The target is a peptidase C39 family protein from Chryseobacterium, and the sequence used here may be just one domain of it.

Target sequence: MLPTDYNKKRAYEIFKIFFQYHEPKKTIVEIDCENLDFITLHSILSSTFEIENEVGKINFDDLINCPLPAITFLHINGGRFVVIKEITGEYVTWNSPQYGEQKNSMNLFKKIYSGLILVPLVL

The site combines a hydrophobic patch (F38, F73, F81, L116), a strand running through E54, V55, G56 and K57, and a rim that includes D37, I39 and H75. The binder is a 69-residue minibinder that meets it with an N-terminal loop and two helices.

Starting design: SRFVRFTEGMDASDEERQRALAEVRADYAARRREAEEAGSEQAVRDADEGERNMIRIKNRFFDYAEAQQ

Modelled complex:
């Protein structure tokens, strides 16, 4: 599998999960993804899917206030992009192509959260 | 509640880039030590891969911010 084919598959799977929460009936079309990073995900979500979004930093203590679903990078198994579904005072629910839906205590999630996030704009 | 956009207010200087990368390396040095103490060769490999990925991601942020100038 060519590196770009791997990145296309990973990006497609991330957006499939993102739209499970954001717009469950949306059909995810073929996407080009040369590099799996926040800039590329931001560009695809904006231009191909026409979802306004922002990429940036939010520290863990402020994460509970961010728009959801959001895409973040976790320090797990060499690094994984995941979709955050829900944040409560007790736990964070997230989902990834590799691990499916996971629920972590706030303390555990804090240890693996990268601080980098892509959030949809609420309009 | 603070959300800092990577393109707004981001210092794209070489100095700030190197500071950010040093922070990543320090963080992953700590994560690598934890993996070593746990005796897990896979966790050590994961920490090293994670460091490479975070460096790549951070460099892409700075490259993008620089291009926006």
């Amino acid at each position: 599998m060519l590196p770009t084919d791997y990145n296309k598959k990973r990006a497609y799977e991330i957006f499939k999960i993102f739209f499970q929460y954001h717009e469950p009936k949306k059909t995810i079309v073929e996407i080009d993804c040369e590099n799996l990073d926040f800039i590329t995900l931001h560009s695809i979500l904006s231009s191909t899917f026409e979802i306004e979004n922002e990429v940036g930093k939010i520290n863990f203590d402020d994460l509970i206030n961010c728009p959801l679903p959001a895409i973040t990078f976790l320090h797990i198994n060499g690094g994984r992009f995941v979709v955050i579904k829900e944040i409560t005072g007790e736990y964070v629910t997230w989902n990834s192509p590799q691990y499916g839906e996971q629920k972590n205590s706030m303390n555990l999630f804090k240890k693996i959260y990268s601080g980098l996030i892509l959030v949809p704009l609420v309009l | 509640s603070r959300f800092v956009r990577f393109t707004e207010g981001m210092d794209a200087s070489d100095e700030e880039r190197q500071r950010a990368l040093a922070e990543v390396r320090a963080d992953y040095a700590a994560r690598r030590r934890e993996a070593e103490e746990a005796g897990s060769e896979q966790a050590v490999r994961d920490a090293d891969e994670g460091e490479r990925n975070m460096i790549r991601i951070k460099n892409r942020f700075f490259d993008y911010a620089e291009a926006q100038q």

The structures are computed, and every effect described comes from a prediction of the interface, with nothing measured in the lab. Each round mutates the best design so far and is compared with it.

## Round 1: R31->W

R31, in the binder's first helix, rests on target H75 and hydrogen bonds to the backbone of target K111. Swapping it for tryptophan is predicted to weaken binding.

W31 still lies against H75, but the bond to K111 is gone. In this setting the ring apparently does not make up for that polar link, so R31 stays.

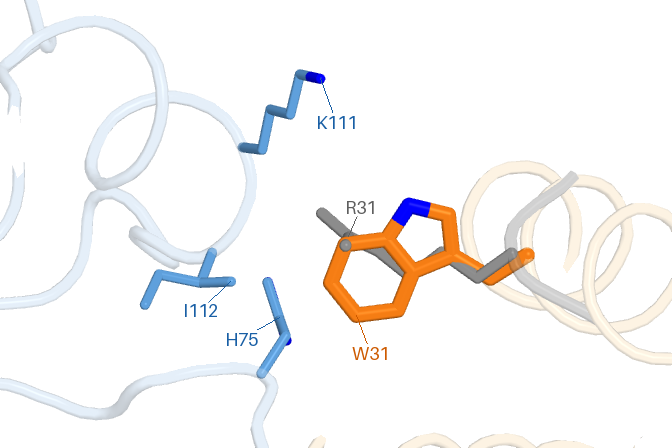
R31->W beside target H75, K111 and I112, with the old side chain in gray, the new one in orange and target residues in blue. Here and below, any dashes link polar atoms that lie close in one sampled model; the text follows the consensus of the predictions, so the two can differ.

## Round 2: V4->N + R5->L + F6->I

These mutations all fall in the binder's loop. V4 and F6 make backbone hydrogen bonds with target K57 and V55 respectively, F6 also covers V55 and G56, and R5 forms a salt bridge with target E54. Predicted binding is essentially unchanged, and the variant is not kept.

N4 only grazes the strand, L5 finds target I39, H42 and V55, and I6 retains the backbone bond to V55. Binder F3 loses touch with target G56 and V119. The new hydrophobic contacts may roughly offset what is lost.

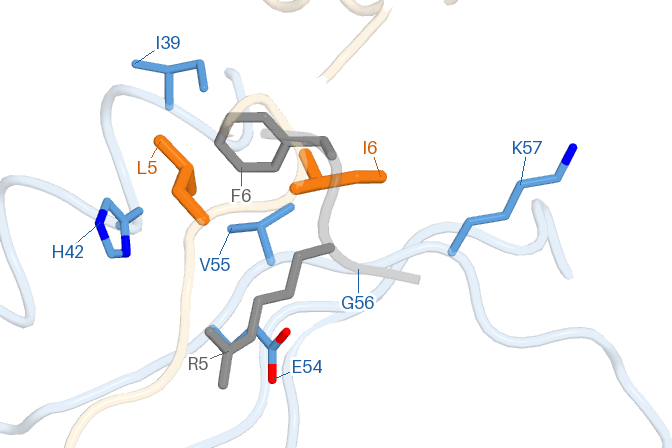
R5->L and F6->I with target I39, H42 and E54 through K57.

## Round 3: R60->Q

From the binder's second helix, R60 lies against target D37 and I39 and forms a salt bridge with D37. With glutamine there, the model predicts weaker binding.

Q60 still hydrogen bonds to D37, but it has no charge and no longer reaches I39. Arginine probably suits the spot because it offers both a positive tip and a long stem for packing, and it is retained.

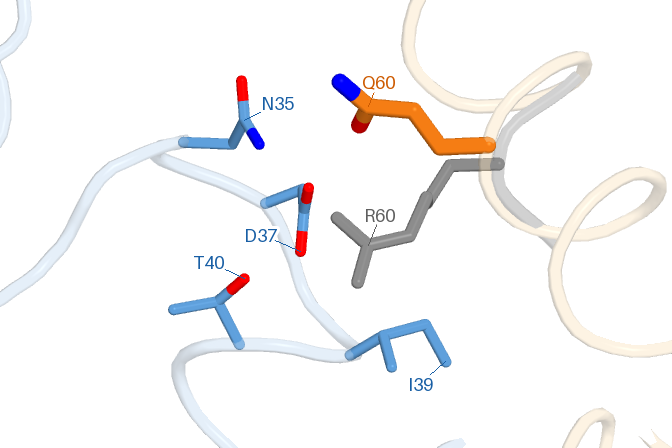
R60->Q near target D37, I39 and T40.

## Round 4: F61->K

Binder F61, also in the second helix, sits against target F38, V55 and L116. Lysine in its place is predicted to weaken binding sharply.

K61 makes no lasting contact with the target. A plausible problem is that it brings a charge to a greasy surface, with the target's own positive K57 nearby. The mutation is dropped.

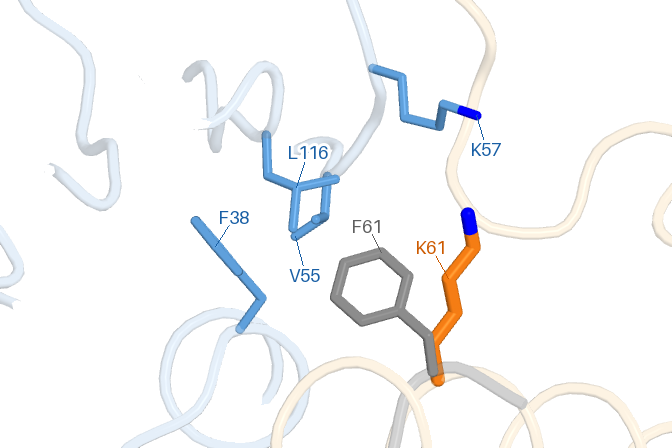
F61->K with target F38, V55, K57 and L116.

## Round 5: D46->P + R56->S + Y64->F

Along the second helix, binder D46 touches target N77, R56 hydrogen bonds to the backbone of target L36, and Y64 leans on target I39. Together the mutations are predicted to weaken binding severely, and none is kept.

The model cannot place this variant reliably. Proline can disrupt a helix and serine is probably too short to reach L36, but the blame cannot be assigned to any one change.

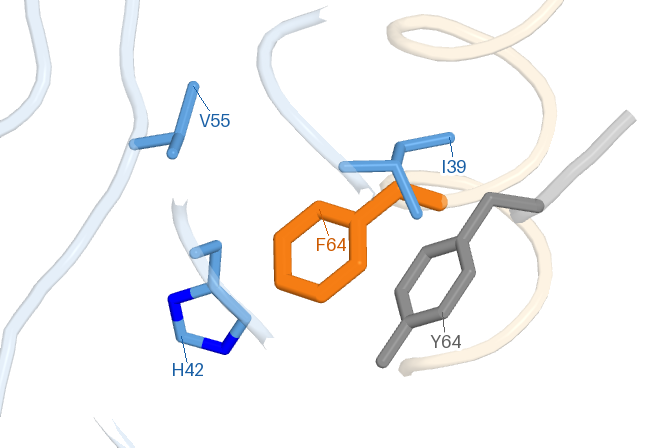
Y64->F near target I39, H42 and V55.

## Round 6: F61->G

This mutation removes the binder side chain that covers target F38, V55 and L116. It is predicted to strengthen binding, and the variant becomes the best design so far.

G61 has no steady contact of its own, but binder N53 now packs against target F73, and binder F6 reaches target I39 and L116. Perhaps the bulky ring was keeping its neighbors from settling in. Alongside round 4, this suggests that the trouble with lysine is what it adds, since the phenylalanine itself is dispensable.

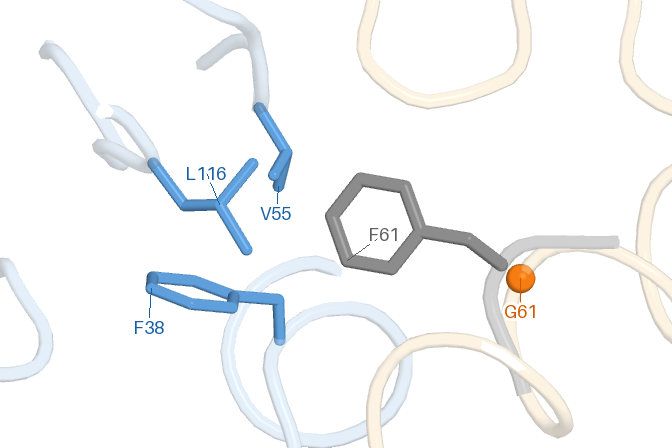
F61->G with target F38, V55 and L116.

## Round 7: D27->G + M54->R + R56->E

Binder D27, in the first helix, only brushes target H75. M54 sits on target F73 and L116, and R56 bonds to the backbone of target L36. Predicted binding falls steeply with this combination, which is discarded.

No dependable pose emerges. Arginine would put a charge on the hydrophobic patch, glutamate cannot donate the bond to L36, and glycine tends to loosen helices. Any of these could contribute.

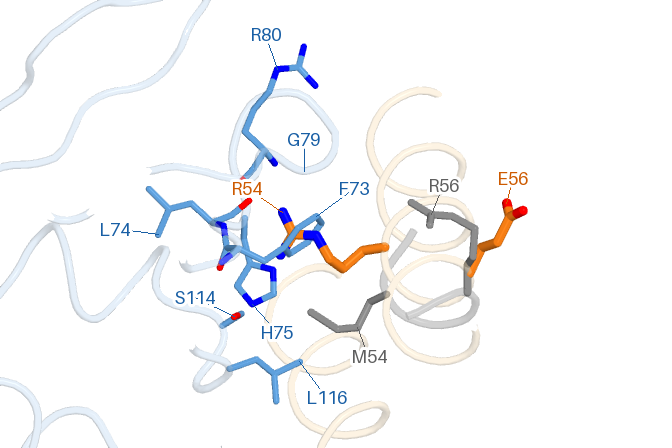
M54->R and R56->E laid onto the earlier design's pose, with target residues including F73, H75 and L116.

## Round 8: F6->Y + E49->N

Binder F6 now contacts target I39, V55 and L116 while holding its backbone bond to V55, and E49 in the second helix rests on target G78. The pair is predicted to weaken binding and is not carried forward.

Y6 keeps those contacts, whereas N49 scarcely reaches G78 and binder N53 comes off target F73. The cost could lie in the shorter side chain at 49, in a hydroxyl added among nonpolar residues, or in both.

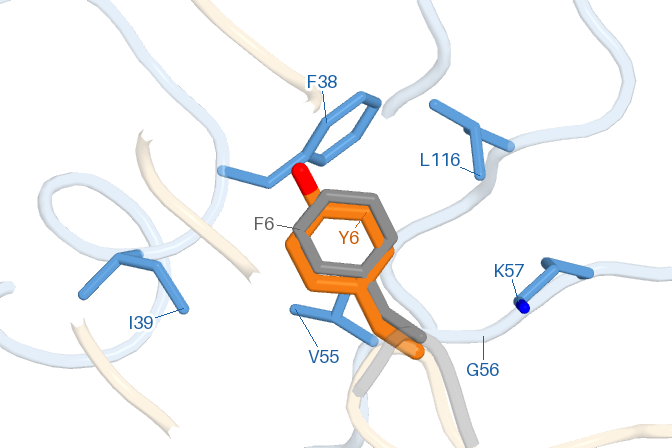
F6->Y with target F38, I39, V55 and L116.

## Round 9: R31->L + I57->L

Binder R31 touches target H75 and bonds to the K111 backbone, while binder I57, in the second helix, sits among target F38, F73 and F81. The two leucines together are predicted to weaken binding greatly, so both are left behind.

The binder's position becomes uncertain. Leucine at 31 cannot make arginine's hydrogen bond, which may matter, but this round alone cannot separate the mutations.

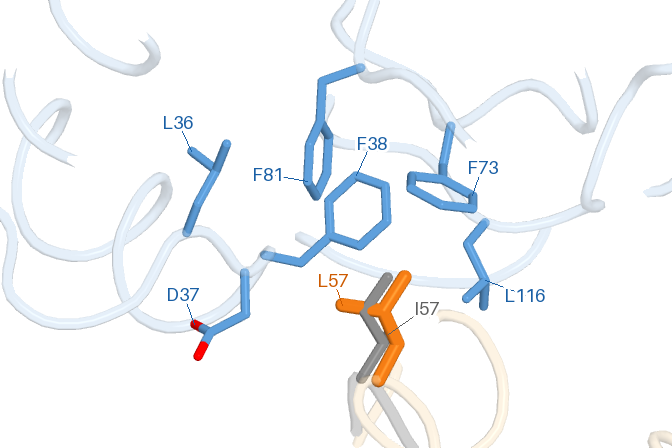
I57->L among target F38, F73, F81 and L116.

## Round 10: R5->S + I57->L

Here the change at binder I57, against target F38, F73 and F81, is paired with one at binder R5, the salt bridge partner of target E54. The prediction is stronger binding, making this the best design so far.

L57 keeps the aromatic contacts and adds target D37 and L116, while S5 sits lightly by the strand. Elsewhere in the loop, binder R2 meets target D62 and T7 meets target H42, although E8 comes near the like-charged target E54. Leucine's shape may fill the patch better, but the credit belongs to the pair. Since leucine is acceptable here, suspicion for round 9 shifts toward R31->L.

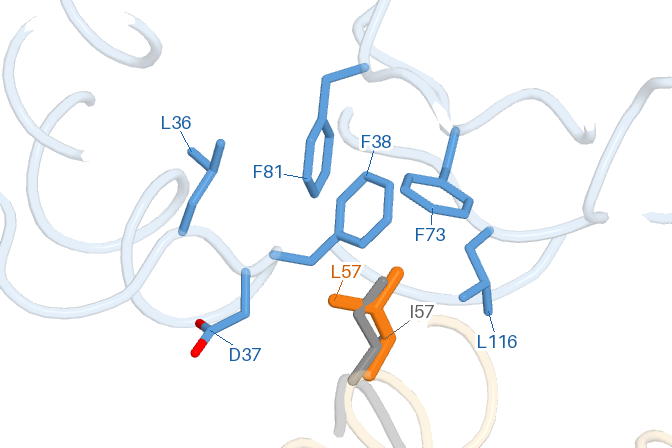
I57->L with target D37, F38, F73, F81 and L116.

## Round 11: F3->R + R31->W

In the loop, binder F3 spreads over target E54, V55, G56, I58 and V119. Binder R31 still touches target H75 and K111. Replacing both is predicted to weaken binding drastically, and the variant is set aside.

There is no trustworthy pose to inspect. R31->W was already unfavorable alone, and a long, charged side chain beside I58 and V119 may add to the cost.

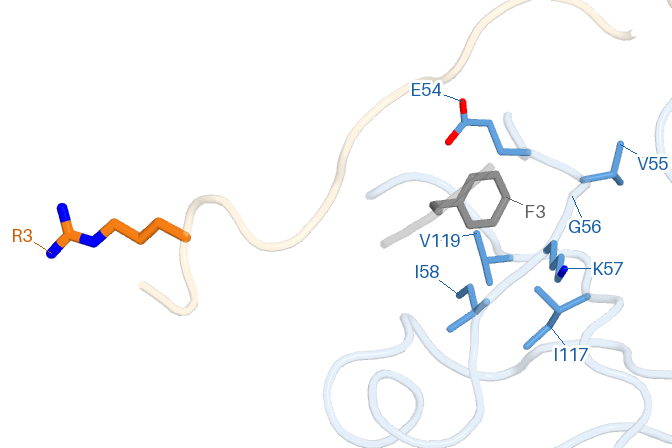
F3->R laid onto the earlier design's pose, near target E54 through I58 and V119.

## Round 12: R2->Y + F6->Y + L57->F

Binder R2 has a salt bridge with target D62, F6 covers target I39, V55, G56 and L116, and L57 occupies the hydrophobic patch. This set is predicted to weaken binding, so it is not adopted.

Y2 touches D62 without the charge pairing, Y6 loses I39, and F57 meets the same residues as leucine. Binder T7 gains bonds to target V55, but binder R31 and D46 lose their packing on target H75 and N77. Larger rings may shift the binder, though none is tested alone.

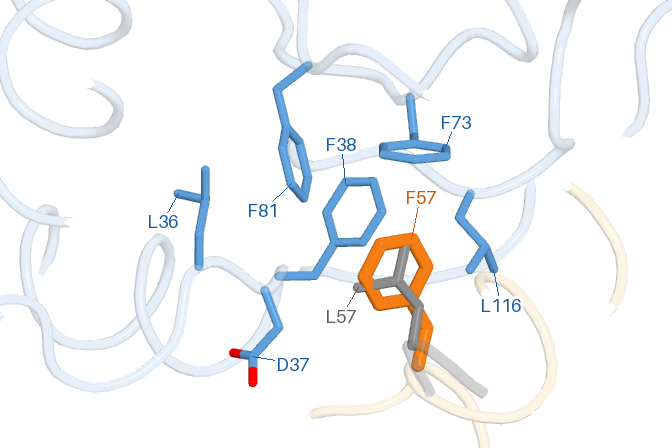
L57->F against target F38, F73, F81 and L116.

## Round 13: K58->L

Binder K58, in the second helix, lies close to another positive residue, target K57. Changing it to leucine is predicted to weaken binding by a wide margin.

The model no longer settles on a pose. Removing a repulsion would ordinarily be expected to help, and the contacts do not explain the result. K58 stays for now.

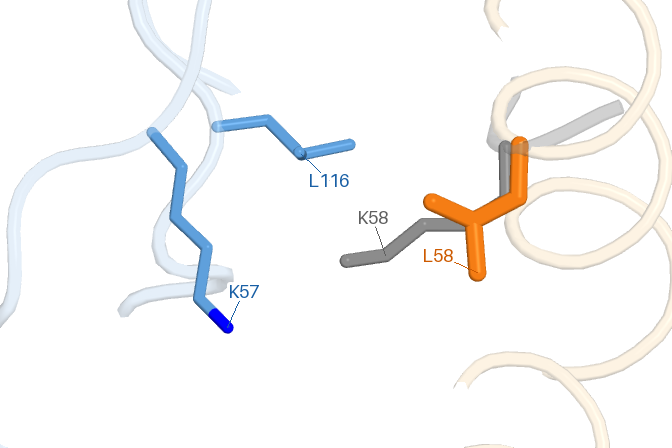
K58->L laid onto the earlier design's pose, beside target K57 and L116.

## Round 14: E23->K + L57->E + R60->Y

Binder E23, in the first helix, just reaches target K57. L57 sits in the hydrophobic patch, and R60 pairs with target D37 while touching I39. Binding is predicted to be much weaker, and all three mutations are dropped.

No reliable placement is found. Each change has a plausible cost: lysine faces a positive residue, glutamate would be buried among aromatic rings, and tyrosine gives up the salt bridge.

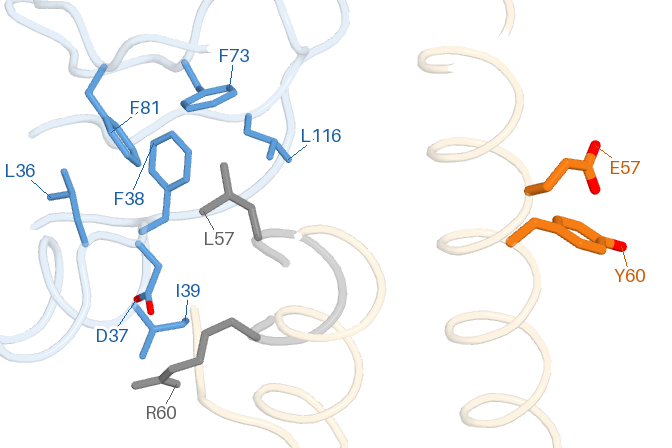
L57->E and R60->Y laid onto the earlier design's pose, near target D37, F38, I39, F73 and F81.

## Round 15: F3->A + R31->W + K58->L

Binder F3 covers the target strand and V119, R31 engages target H75 and K111, and K58 sits by target K57. This combination is predicted to strengthen binding and takes over as the best design so far.

A3 barely contacts the target, W31 rests on H75, and L58 packs against target K57 and L116. Binder T7 now hydrogen bonds to the backbone of target V55, and the repulsion between binder E8 and target E54 disappears. Binder R2 and F6 let go of target D62 and I39, respectively.

R31->W and K58->L were each unfavorable alone, so context matters. Shrinking F3 may let the loop reseat in a way that accommodates them, but no variant isolates that effect.

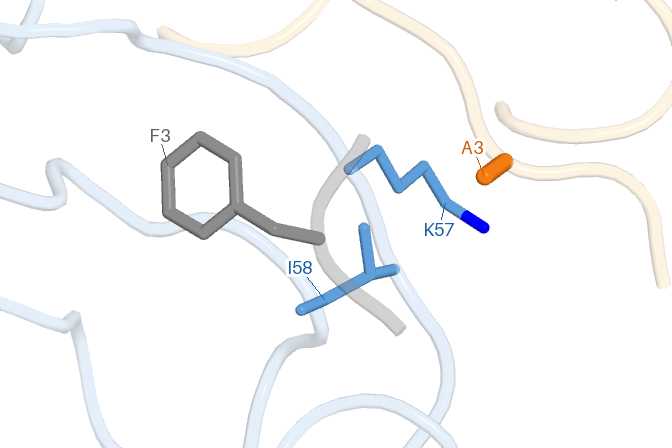
F3->A near target K57 and I58, with the old binder laid onto the new pose.

## Round 16: Y64->D

Late in the second helix, binder Y64 leans on target I39. Aspartate here is predicted to weaken binding heavily, and tyrosine is retained.

The pose becomes unreliable. A short, charged side chain is probably a poor substitute for a ring covering isoleucine.

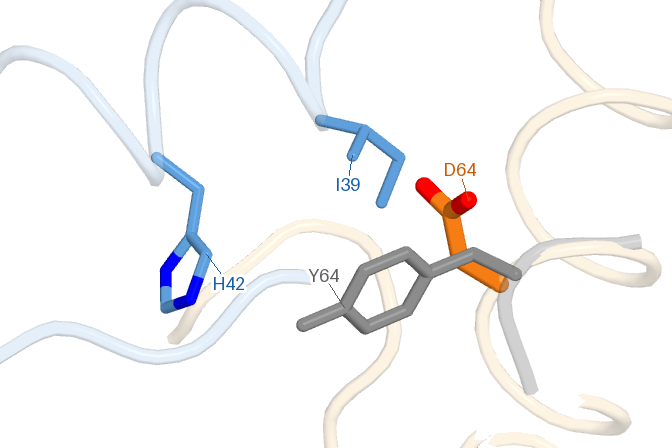
Y64->D laid onto the earlier design's pose, by target I39 and H42.

## Round 17: S5->V + T7->F + L57->M

Binder S5 now hydrogen bonds to target E54, T7 bonds to target V55 and touches H42, and L57 fills the hydrophobic patch. The mutations bring a large drop in predicted binding and are not kept.

V5 loses the bond to E54. F7 reaches target I39 and keeps the backbone pairing with V55, but lacks threonine's side-chain bond. Both M57 and binder F6 miss target L116, and binder V4 loses its backbone bond to target K57. The loop and the patch both seem to fit less well, with no single cause established.

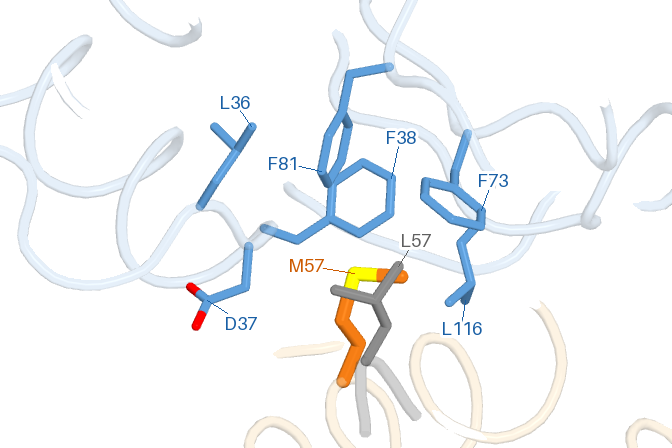
L57->M with target F38, F73, F81 and L116.

## What the target wants

The best design overall comes from round 15. It carries F3->A + R5->S + R31->W + I57->L + K58->L + F61->G and is predicted to bind far more strongly than the start, with a confidently modelled interface.

Final design: SRAVSFTEGMDASDEERQRALAEVRADYAAWRREAEEAGSEQAVRDADEGERNMIRLLNRGFDYAEAQQ

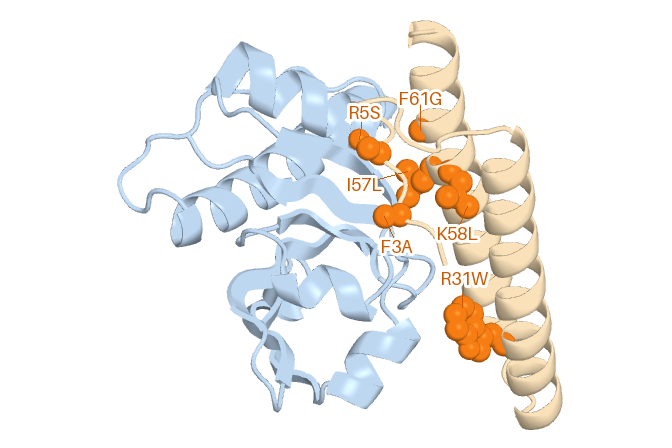
The final complex, with the target in pale blue, the binder in pale orange and side chains that differ from the start as orange spheres.

The predictions favor nonpolar side chains over target F38, F73, F81 and L116, supplied by binder M54, L57, L58 and F6, with room left at 61. Along the target strand they favor backbone pairing from binder V4, F6 and T7, with small hydroxyl side chains at 5 and 7.

At the rim, the modelled interface pairs binder R60 with target D37, binder E23 with target K57, and binder R56 with the target L36 backbone. Binder rings cover the rest, Y64 on target I39 and Y28 and W31 on target H75.

The predictions argue against charges at binder 61 or 64, probably also at 54 or 57, and against giving up the arginine at 60. They favor W31 and L58 only in combination with A3, so neither should be copied into another design as an isolated improvement.